# Fitting a minibinder to the loops of thioredoxin

How do you grip a surface that is partly greasy and partly charged? This site on thioredoxin, a small redox protein, sets a tryptophan and a leucine among acidic and basic side chains, mostly on loops. A binder has to cover the nonpolar patches without leaving buried polar groups short of partners.

Every structure and binding outcome here is a computed prediction, not a measurement.

The target sequence: MYTELTEDTLQNIVNDNEKVVVQYGATWCGNCRIMKPKFKKLAAENEEIPFLYVDAEKLPESRKLATVDNLPTFAIFKNGELVNQVQSNQAESLINLFNELH

The starting binder, 92 residues long: KKKLELFMDIRVRKEFNEETGKYEIWVYGSVFDDNGNQSYFIFSFEVPNEKDIDYEEIEEKVKEKAIKRFAKQNDIDESKIYSVDVTLTIDQ

Structure prediction before any mutation:
């Protein structure tokens, strides 16, 4: 299920869910806008897993759960812990990252 | 032989880290050219004292790192970069 996070509460969400997928982005990031539809499509194919869009500038505590030094950055969490992340403009990279949650 | 003009937007935000008792300088931005190439960055620096923040030095360090990332990410030779137009905004 796709959601845009509005409060700096990602830590609570990753603790409360077995699996969480995140796209880190920002309003000034053009490639983040291009990748968002691809992220939403993957979310629609996996409705049981929270897919969260996190603004890395506005939500600093949520940003710090991963290493976000470039955008867009995608991250996967399992049982409250960061499993892996990737910075990419390619849908294939997002899909390969997501498949690591199996 | 084509010379590139780059445009860089840098936003600087000062954040206090209560766990370390230190200020962090967070820098958010992008680099782009007229050909549709873009790269993005979020950099951080620790500063022991708010009065020791040198924003001109931060701009120069960020510019150097961001240009290198832009060139590498877009497979561009840095020697072809003719100019970099920097817009810097300090948020508080």
């Amino acid at each position: 299920m796709y959601t845009e996070l509005t409060e700096d509460t990602l830590q609570n969400i990753v603790n409360d869910n077995e699996k969480v997928v995140v796209q880190y982005g920002a309003t000034w990031c053009g490639n983040c806008r291009i990748m968002k539809p691809k992220f939403k499509k993957l979310a629609a194919e996996n409705e049981e897993i929270p897919f969260l869009y996190v603004d890395a500038e506005k939500l600093p505590e949520s940003r710090k759960l991963a290493t976000v030094d470039n955008l867009p950055t995608f991250a996967i969490f399992k049982n409250g812990e960061l499993v892996n992340q990737v910075q990419s403009n390619q849908a294939e990279s997002l899909i390969n990252l997501f498949n690591e949650l199996h | 032989k084509k010379k590139l003009e780059l445009f860089m937007d840098i936003r600087v935000r000062k954040e206090f880290n209560e766990e370390t008792g230190k200020y962090e300088i967070w820098v958010y931005g992008s680099v782009f050219d007229d050909n549709g190439n873009q790269s993005y960055f979020i950099f951080s620096f620790e500063v022991p004292n708010e009065k020791d923040i040198d924003y001109e030095e931060i701009e120069e360090k960020v510019k150097e790192k961001a240009i290198k990332r832009f060139a590498k990410q877009n497979d561009i030779d840095e020697s072809k970069i003719y100019s970099v137009d920097v817009t810097l905004t300090i948020d508080q």

Residues are numbered along each chain. The binder meets the target mainly through three strands, with help from its first helix. Each variant is made from the best design so far, the template, and compared with it. All changes are to the binder.

## 1. G29K+Y40L

G29, on strand 2, grazes target W28. Y40, on strand 3, lies against target W28, C29, N31 and L71 and hydrogen-bonds to the backbone of G30 and N31. When both changes are introduced, the predicted complex is far weaker, with no reliable placement of the binder. Leucine cannot supply tyrosine's hydroxyl, and lysine adds bulk and charge, so either could be responsible.

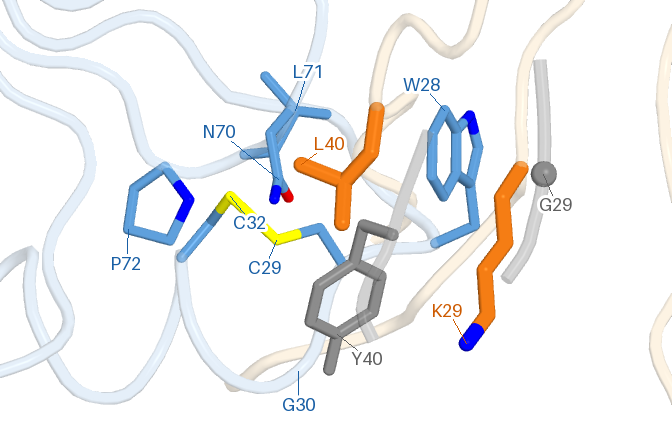
Y40L and G29K laid onto the template's pose near target W28, C29 and L71, with old side chains gray, new ones orange and target residues blue. Only one of the repeated predictions is pictured each time, with dashes for its possible hydrogen bonds; the text follows the consensus of the predictions, so the two can differ.

## 2. Q38E+Q73N

Q38, on strand 3, brushes target N31, while Q73, on the helix, brushes target N70. This variant comes out as likely looser than the template. Its binding geometry is uncertain, and such light original contacts do not explain the loss.

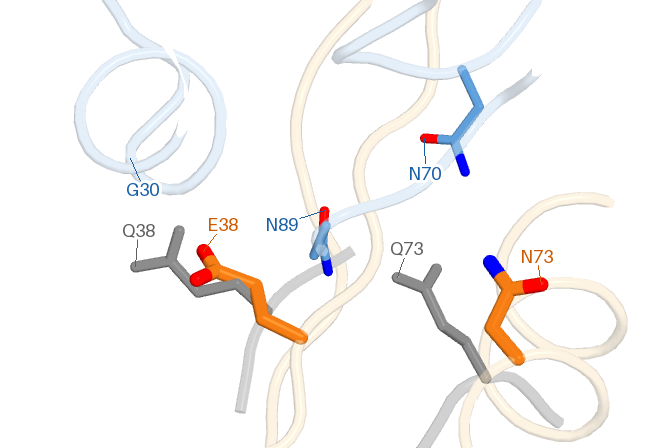
Q38E and Q73N with target G30, N70 and N89.

## 3. E15L+F41Y

E15, on strand 1, forms a salt bridge with target R63. F41, on strand 3, only skims target W28 and D69. Given these changes, the variant is expected to fall far short of the template. No dependable complex emerges. Leucine cannot pair with arginine's charge, though the added hydroxyl at 41 may also matter.

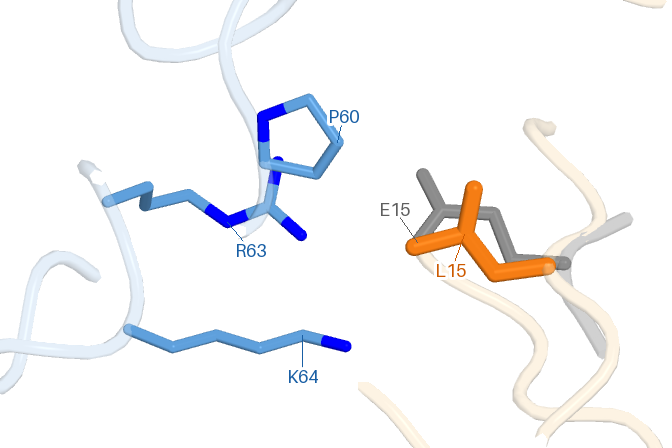
E15L laid onto the template's pose beside target P60, R63 and K64.

## 4. Y28N+Y40V

Binder Y28, on strand 2, rests against target W28, E57 and R63 and hydrogen-bonds to R63. Y40 covers the target's W28 loop and L71. With both replaced, the binder's predicted hold loosens sharply, and its position becomes unclear. Removing two rings at once may strip too much cover from the target's tryptophan.

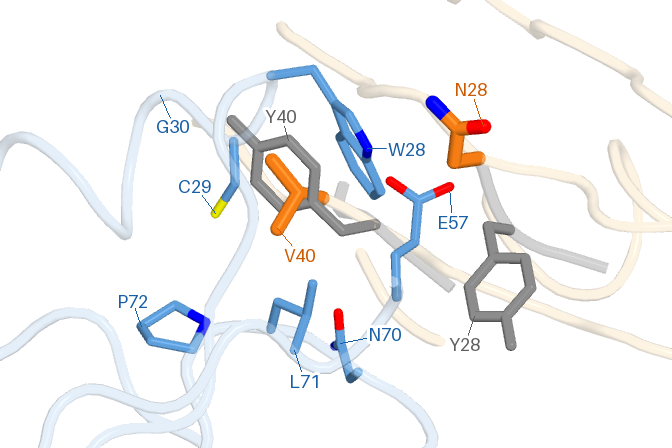
Y40V and Y28N near target W28, C29, E57 and L71.

## 5. R11F+R69K

R11, on strand 1, leans on target W28 and pairs with target E57. Binder R69, on the helix, binds target D69 through a salt bridge and a backbone hydrogen bond, and touches N70. The prediction is a large regression from the template, without a trustworthy pose. Lysine keeps its charge while phenylalanine does not, which makes the lost E57 pairing a plausible cause.

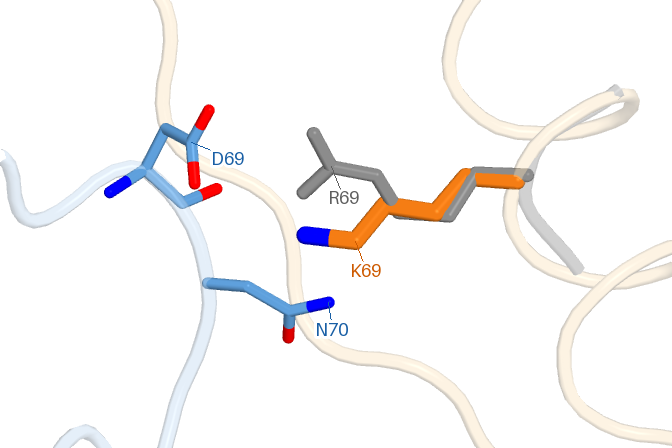
R69K laid onto the template's pose beside target D69 and N70.

## 6. E24W+R69Y

E24, on strand 2, forms a salt bridge with target K64, as binder R69 does with target D69. If the binder takes on these two aromatics, its engagement will likely be impaired.

W24 hardly reaches K64, and Y69 lies against target D69 and N70 without the old polar bonds. Binder R11 and E15 also lose their salt bridges, and Y28 its hydrogen bond. New contacts from binder Y40 and I42, including a backbone bond between Y40 and target L71, apparently cannot compensate.

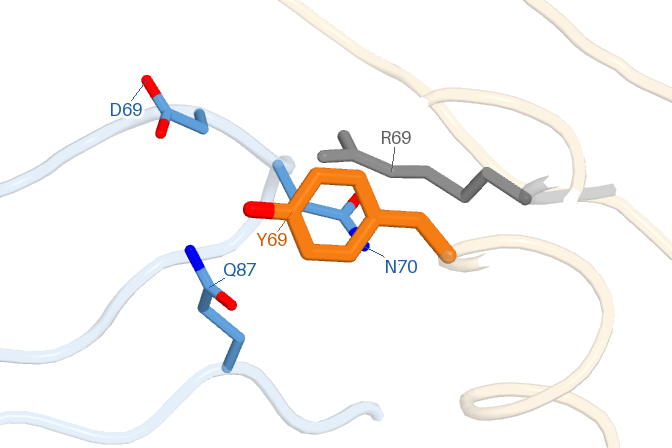
R69Y with target D69, N70 and Q87.

## 7. R13M+W26Y

R13, on strand 1, holds target E57 by both side chain and backbone. W26, on strand 2, lies across target R63 and K64. When methionine and tyrosine go in, the modelled complex is much weaker and cannot be placed with confidence. Methionine can replace neither of arginine's polar bonds, a likely cost, although W26Y is not tested separately.

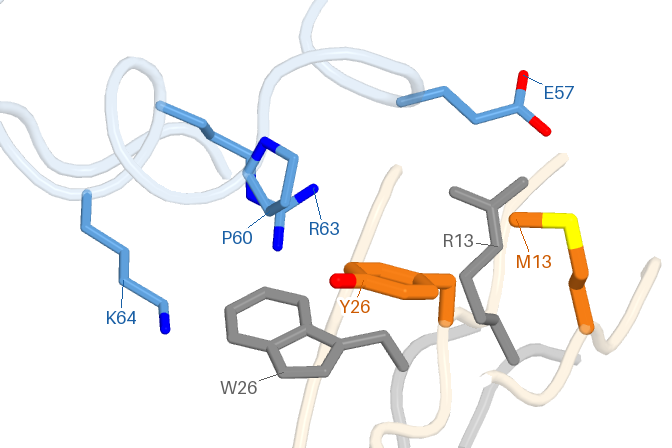
W26Y and R13M near target E57, R63 and K64.

## 8. I42S+R69M

I42, on strand 3, nestles against target R63, D69 and L71, and its backbone hydrogen-bonds to that of D69. Binder R69 engages the same aspartate. This variant is likely far looser than the template, and it finds no settled pose. Serine probably leaves isoleucine's space underfilled, while methionine gives up a charge pair.

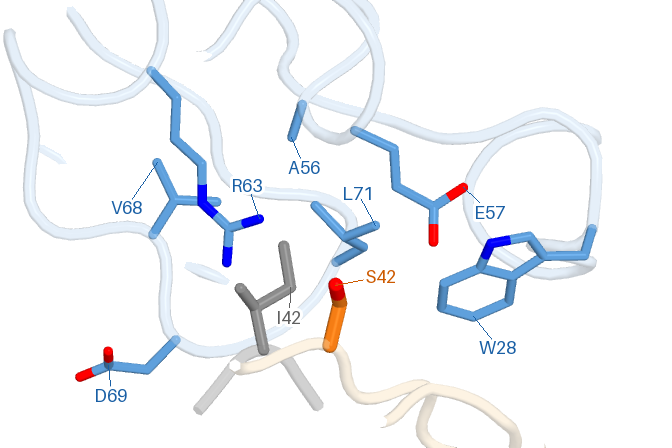
I42S among target A56, R63, D69 and L71.

## 9. F41Y+I42Y

These neighbours on strand 3 differ: F41 makes glancing contact, while I42 sits snugly by target R63 and L71. Given two tyrosines, the binder is expected to trail the template badly. The model offers no firm arrangement. A ring at 42 may be too large to let the two backbones meet.

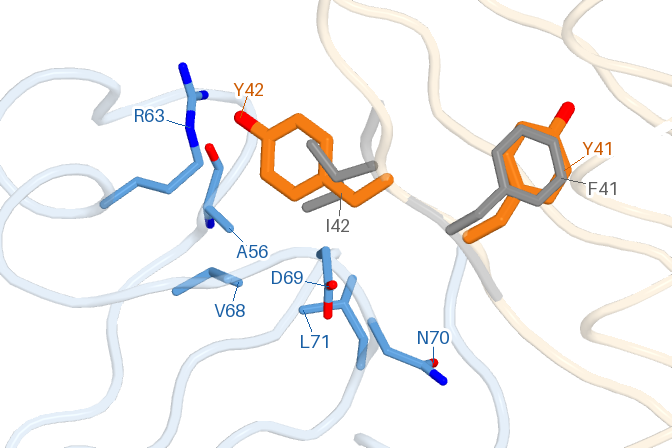
I42Y and F41Y laid onto the template's pose near target R63, D69, N70 and L71.

## 10. E15I+E24D

Binder E15 and E24 pair with target R63 and K64, respectively. With these changes, the predicted hold loosens greatly, leaving the docking unresolved. One acid disappears and the other is shortened, which may leave this basic patch poorly matched.

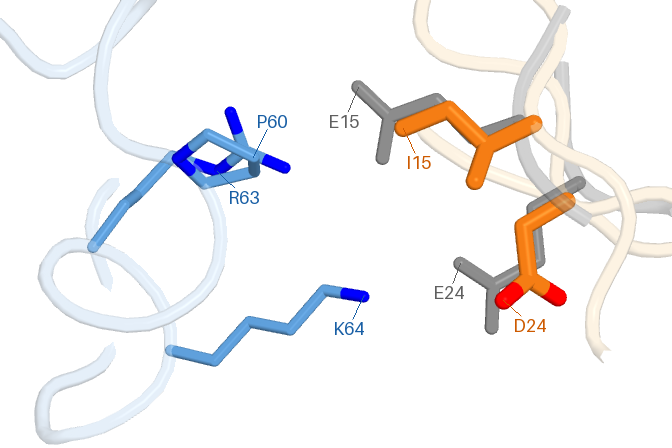
E15I and E24D laid onto the template's pose beside target P60, R63 and K64.

## 11. E15Y+E24A

The same two partners of target R63 and K64 now become neutral. The computed result is a steep step down from the template, again with no credible pose. Together with variant 10, this suggests that the patch needs acids within reach, without showing where they must sit.

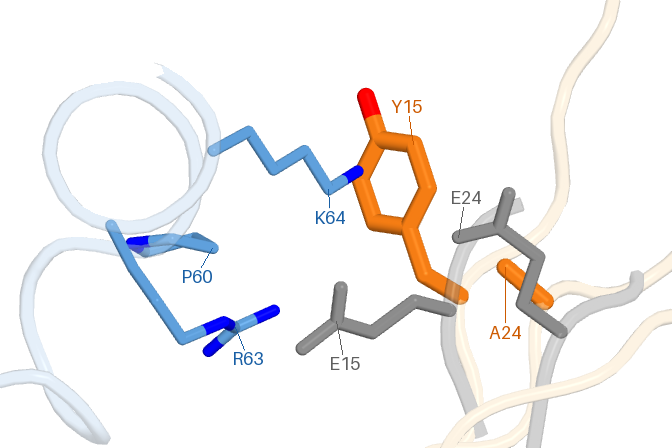
E15Y and E24A laid onto the template's pose beside target P60, R63 and K64.

## 12. Y28A+G29P

Binder Y28 spans target W28, E57 and R63, while G29 is at the fringe of that tryptophan. If the binder takes on alanine and proline, engagement will likely be severely impaired. No clear binding mode remains. Alanine removes the ring, and proline, lacking a backbone NH, may disrupt strand 2.

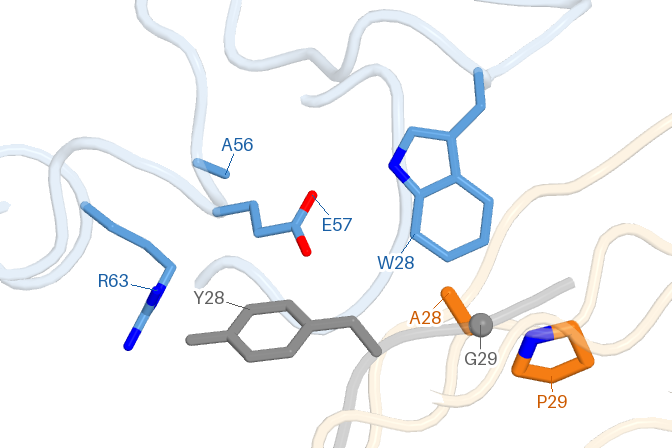
Y28A and G29P near target W28, A56, E57 and R63.

## 13. Y28F+S39D

Binder Y28 offers the target a ring and a hydroxyl, the latter suited to its bond with R63. S39, on strand 3, has no lasting target contact. When these changes are introduced, the predicted complex is much tighter, and this variant becomes the template.

F28 keeps the ring's contacts with target W28, E57 and R63, and D39 hydrogen-bonds to target N70. Binder Y40 loses its bond to target N31 but gains a backbone-to-backbone bond with L71. The ring at 28 seems to matter more than its hydroxyl, though the gain belongs to the pair.

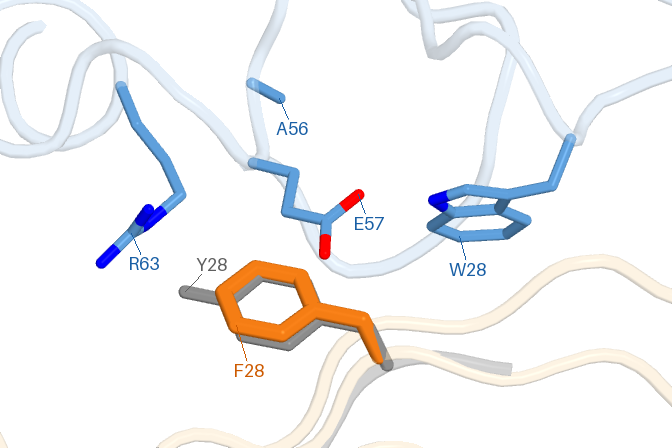
Y28F with target W28, A56, E57 and R63.

## 14. R11S+I42Y

In the new template, R11 touches and pairs with target E57. I42 contacts target R63 and L71 and bonds to the backbone of D69. This variant rates as likely much looser, with no convincing placement. It removes a salt bridge and may crowd position 42, echoing variants 5 and 9.

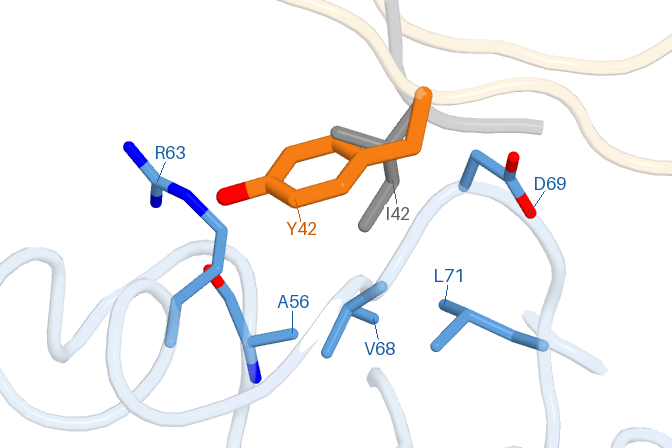
I42Y laid onto the template's pose among target A56, R63, D69 and L71.

## 15. Y40K+F41Q

Y40 now covers target W28, C29 and N31 and hydrogen-bonds with G30, N70 and L71. F41 lightly touches target W28, D69 and N70. Given lysine and glutamine, the variant is expected to fall well below the template. Its pose is indeterminate. A charge may be unwelcome beside the target's tryptophan, or losing F41 may unsettle the binder's fold.

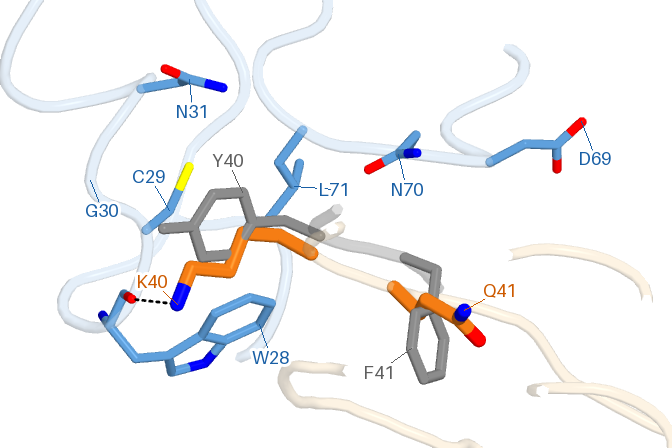
Y40K and F41Q near target W28, C29, N70 and L71.

## 16. W26D+Y40S

Binder W26 lies over target R63 and K64, and Y40 over the target's W28 loop. With both large rings replaced by small polar groups, the predicted hold tightens. This is the new template.

D26 forms a salt bridge with target R63, while binder E15 loses its own and F28 loses contact with that arginine. S40 still touches target W28 and C29 and keeps the backbone bond to L71. Binder Q38 gains a hydrogen bond to target N31, S44 gains one to R63, and I42 reaches A56.

D26 seems to take over E15's job, and serine may let strand 3 settle closer. Tyrosine at 40 is evidently dispensable here, so the earlier losses may reflect the particular replacements or their companion changes.

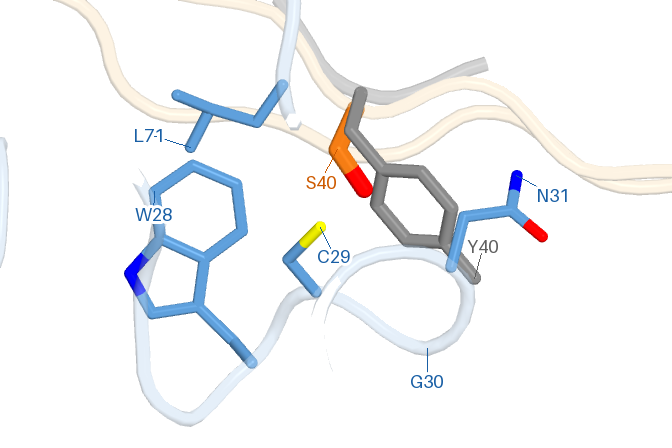
Y40S with target W28, C29, G30, N31 and L71.

## 17. G29L+R69K

G29 still grazes target W28, and binder R69 contacts target N70 and binds D69 by charge and hydrogen bonding. The prediction is an improvement on the template, so both changes carry forward.

L29 also only grazes the tryptophan, and K69 scarcely meets the aspartate. However, binder F41 now rests against target N70, Q73 hydrogen-bonds to it, and binder D91 no longer sits near the like-charged target E57. The benefit may be indirect, perhaps with leucine steadying the strand. R69K also appeared in variant 5, which casts more suspicion on R11F there.

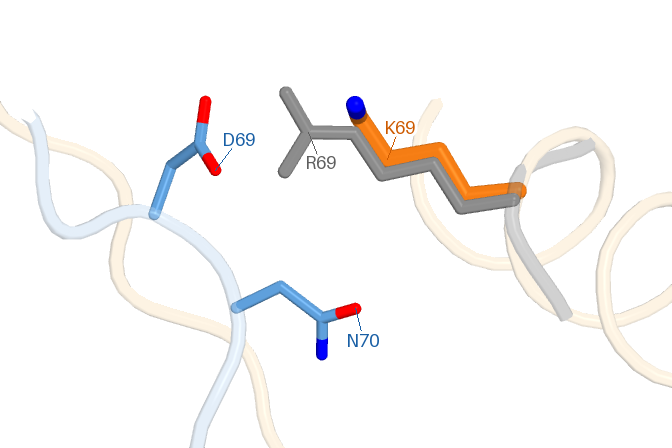
R69K with target D69 and N70.

## 18. E19K+D52E

Both residues sit in binder loops without steady contact with the target. If the binder takes on these changes, engagement will likely be about the same, and the template stays. Neither new side chain reaches the target, which probably explains why even a charge reversal matters little. Elsewhere, binder R13 gains contact with target E57.

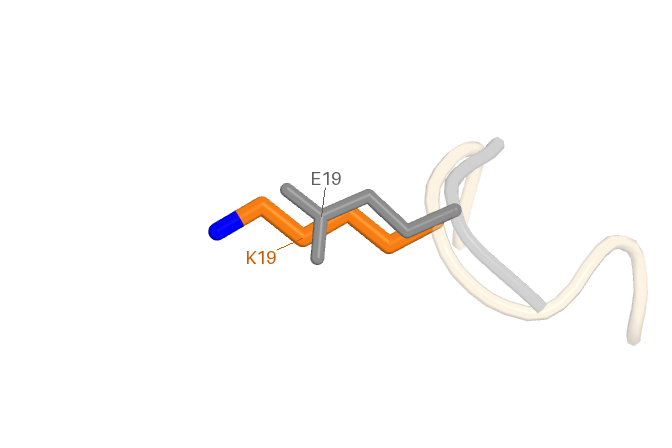
E19K, with no target residue close enough to be drawn.

## 19. Q38E+D77P

Q38 now hydrogen-bonds to target G30 and N31, while D77 lies in a binder loop with no regular target contact. When both are changed, the predicted complex is essentially no different, and neither change is kept. E38 preserves both bonds, and P77 stays clear of the target. Glutamate seems tolerated here, so variant 2's loss may reflect Q73N or the older template.

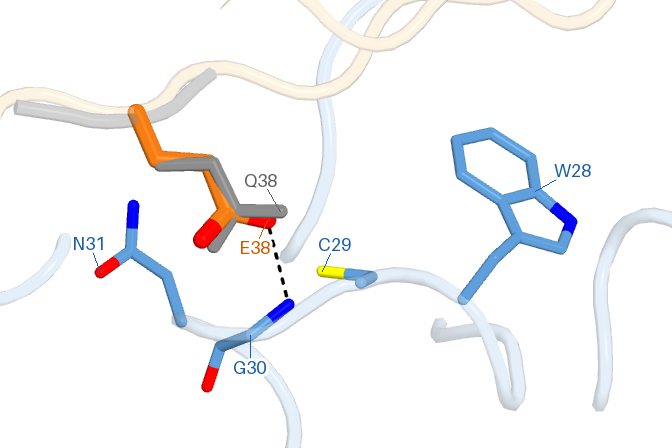
Q38E with target W28, C29, G30 and N31.

## What this target wants

The best design is variant 17, carrying W26D, Y28F, G29L, S39D, Y40S and R69K. It is predicted to bind far better than the start, with a confidently modelled interface.

Its sequence: KKKLELFMDIRVRKEFNEETGKYEIDVFLSVFDDNGNQDSFIFSFEVPNEKDIDYEEIEEKVKEKAIKKFAKQNDIDESKIYSVDVTLTIDQ

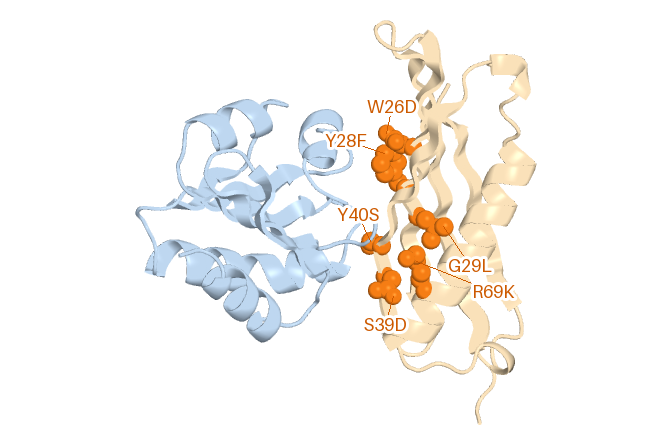
The final complex, with the target pale blue, the binder pale orange and side chains that differ from the start as orange spheres.

Every change was tested in a pair, so advice on single positions is inference. The predictions favor a binder whose strand 3 lies close along the target's loops, with backbone hydrogen bonds from position 40 to target L71 and from 42 to target D69. Serine suits 40 when accompanied by D26, and isoleucine suits 42, where it touches target W28, A56, R63 and L71. Phenylalanine at 28 covers target W28 and E57.

Around that centre, they favor arginines at 11 and 13 facing target E57, and acids at 26 and 24 for target R63 and K64. The match is imperfect, since binder R13 also sits near target R63, and binder E24 near target E61. Binder F41 and Q73 attend to target N70, while glutamine or glutamate at 38 bonds to target G30 and N31.

The predictions argue against removing the ring at 28, putting serine or tyrosine at 42, placing proline in strand 2, or leaving target E57, R63 and K64 without oppositely charged partners.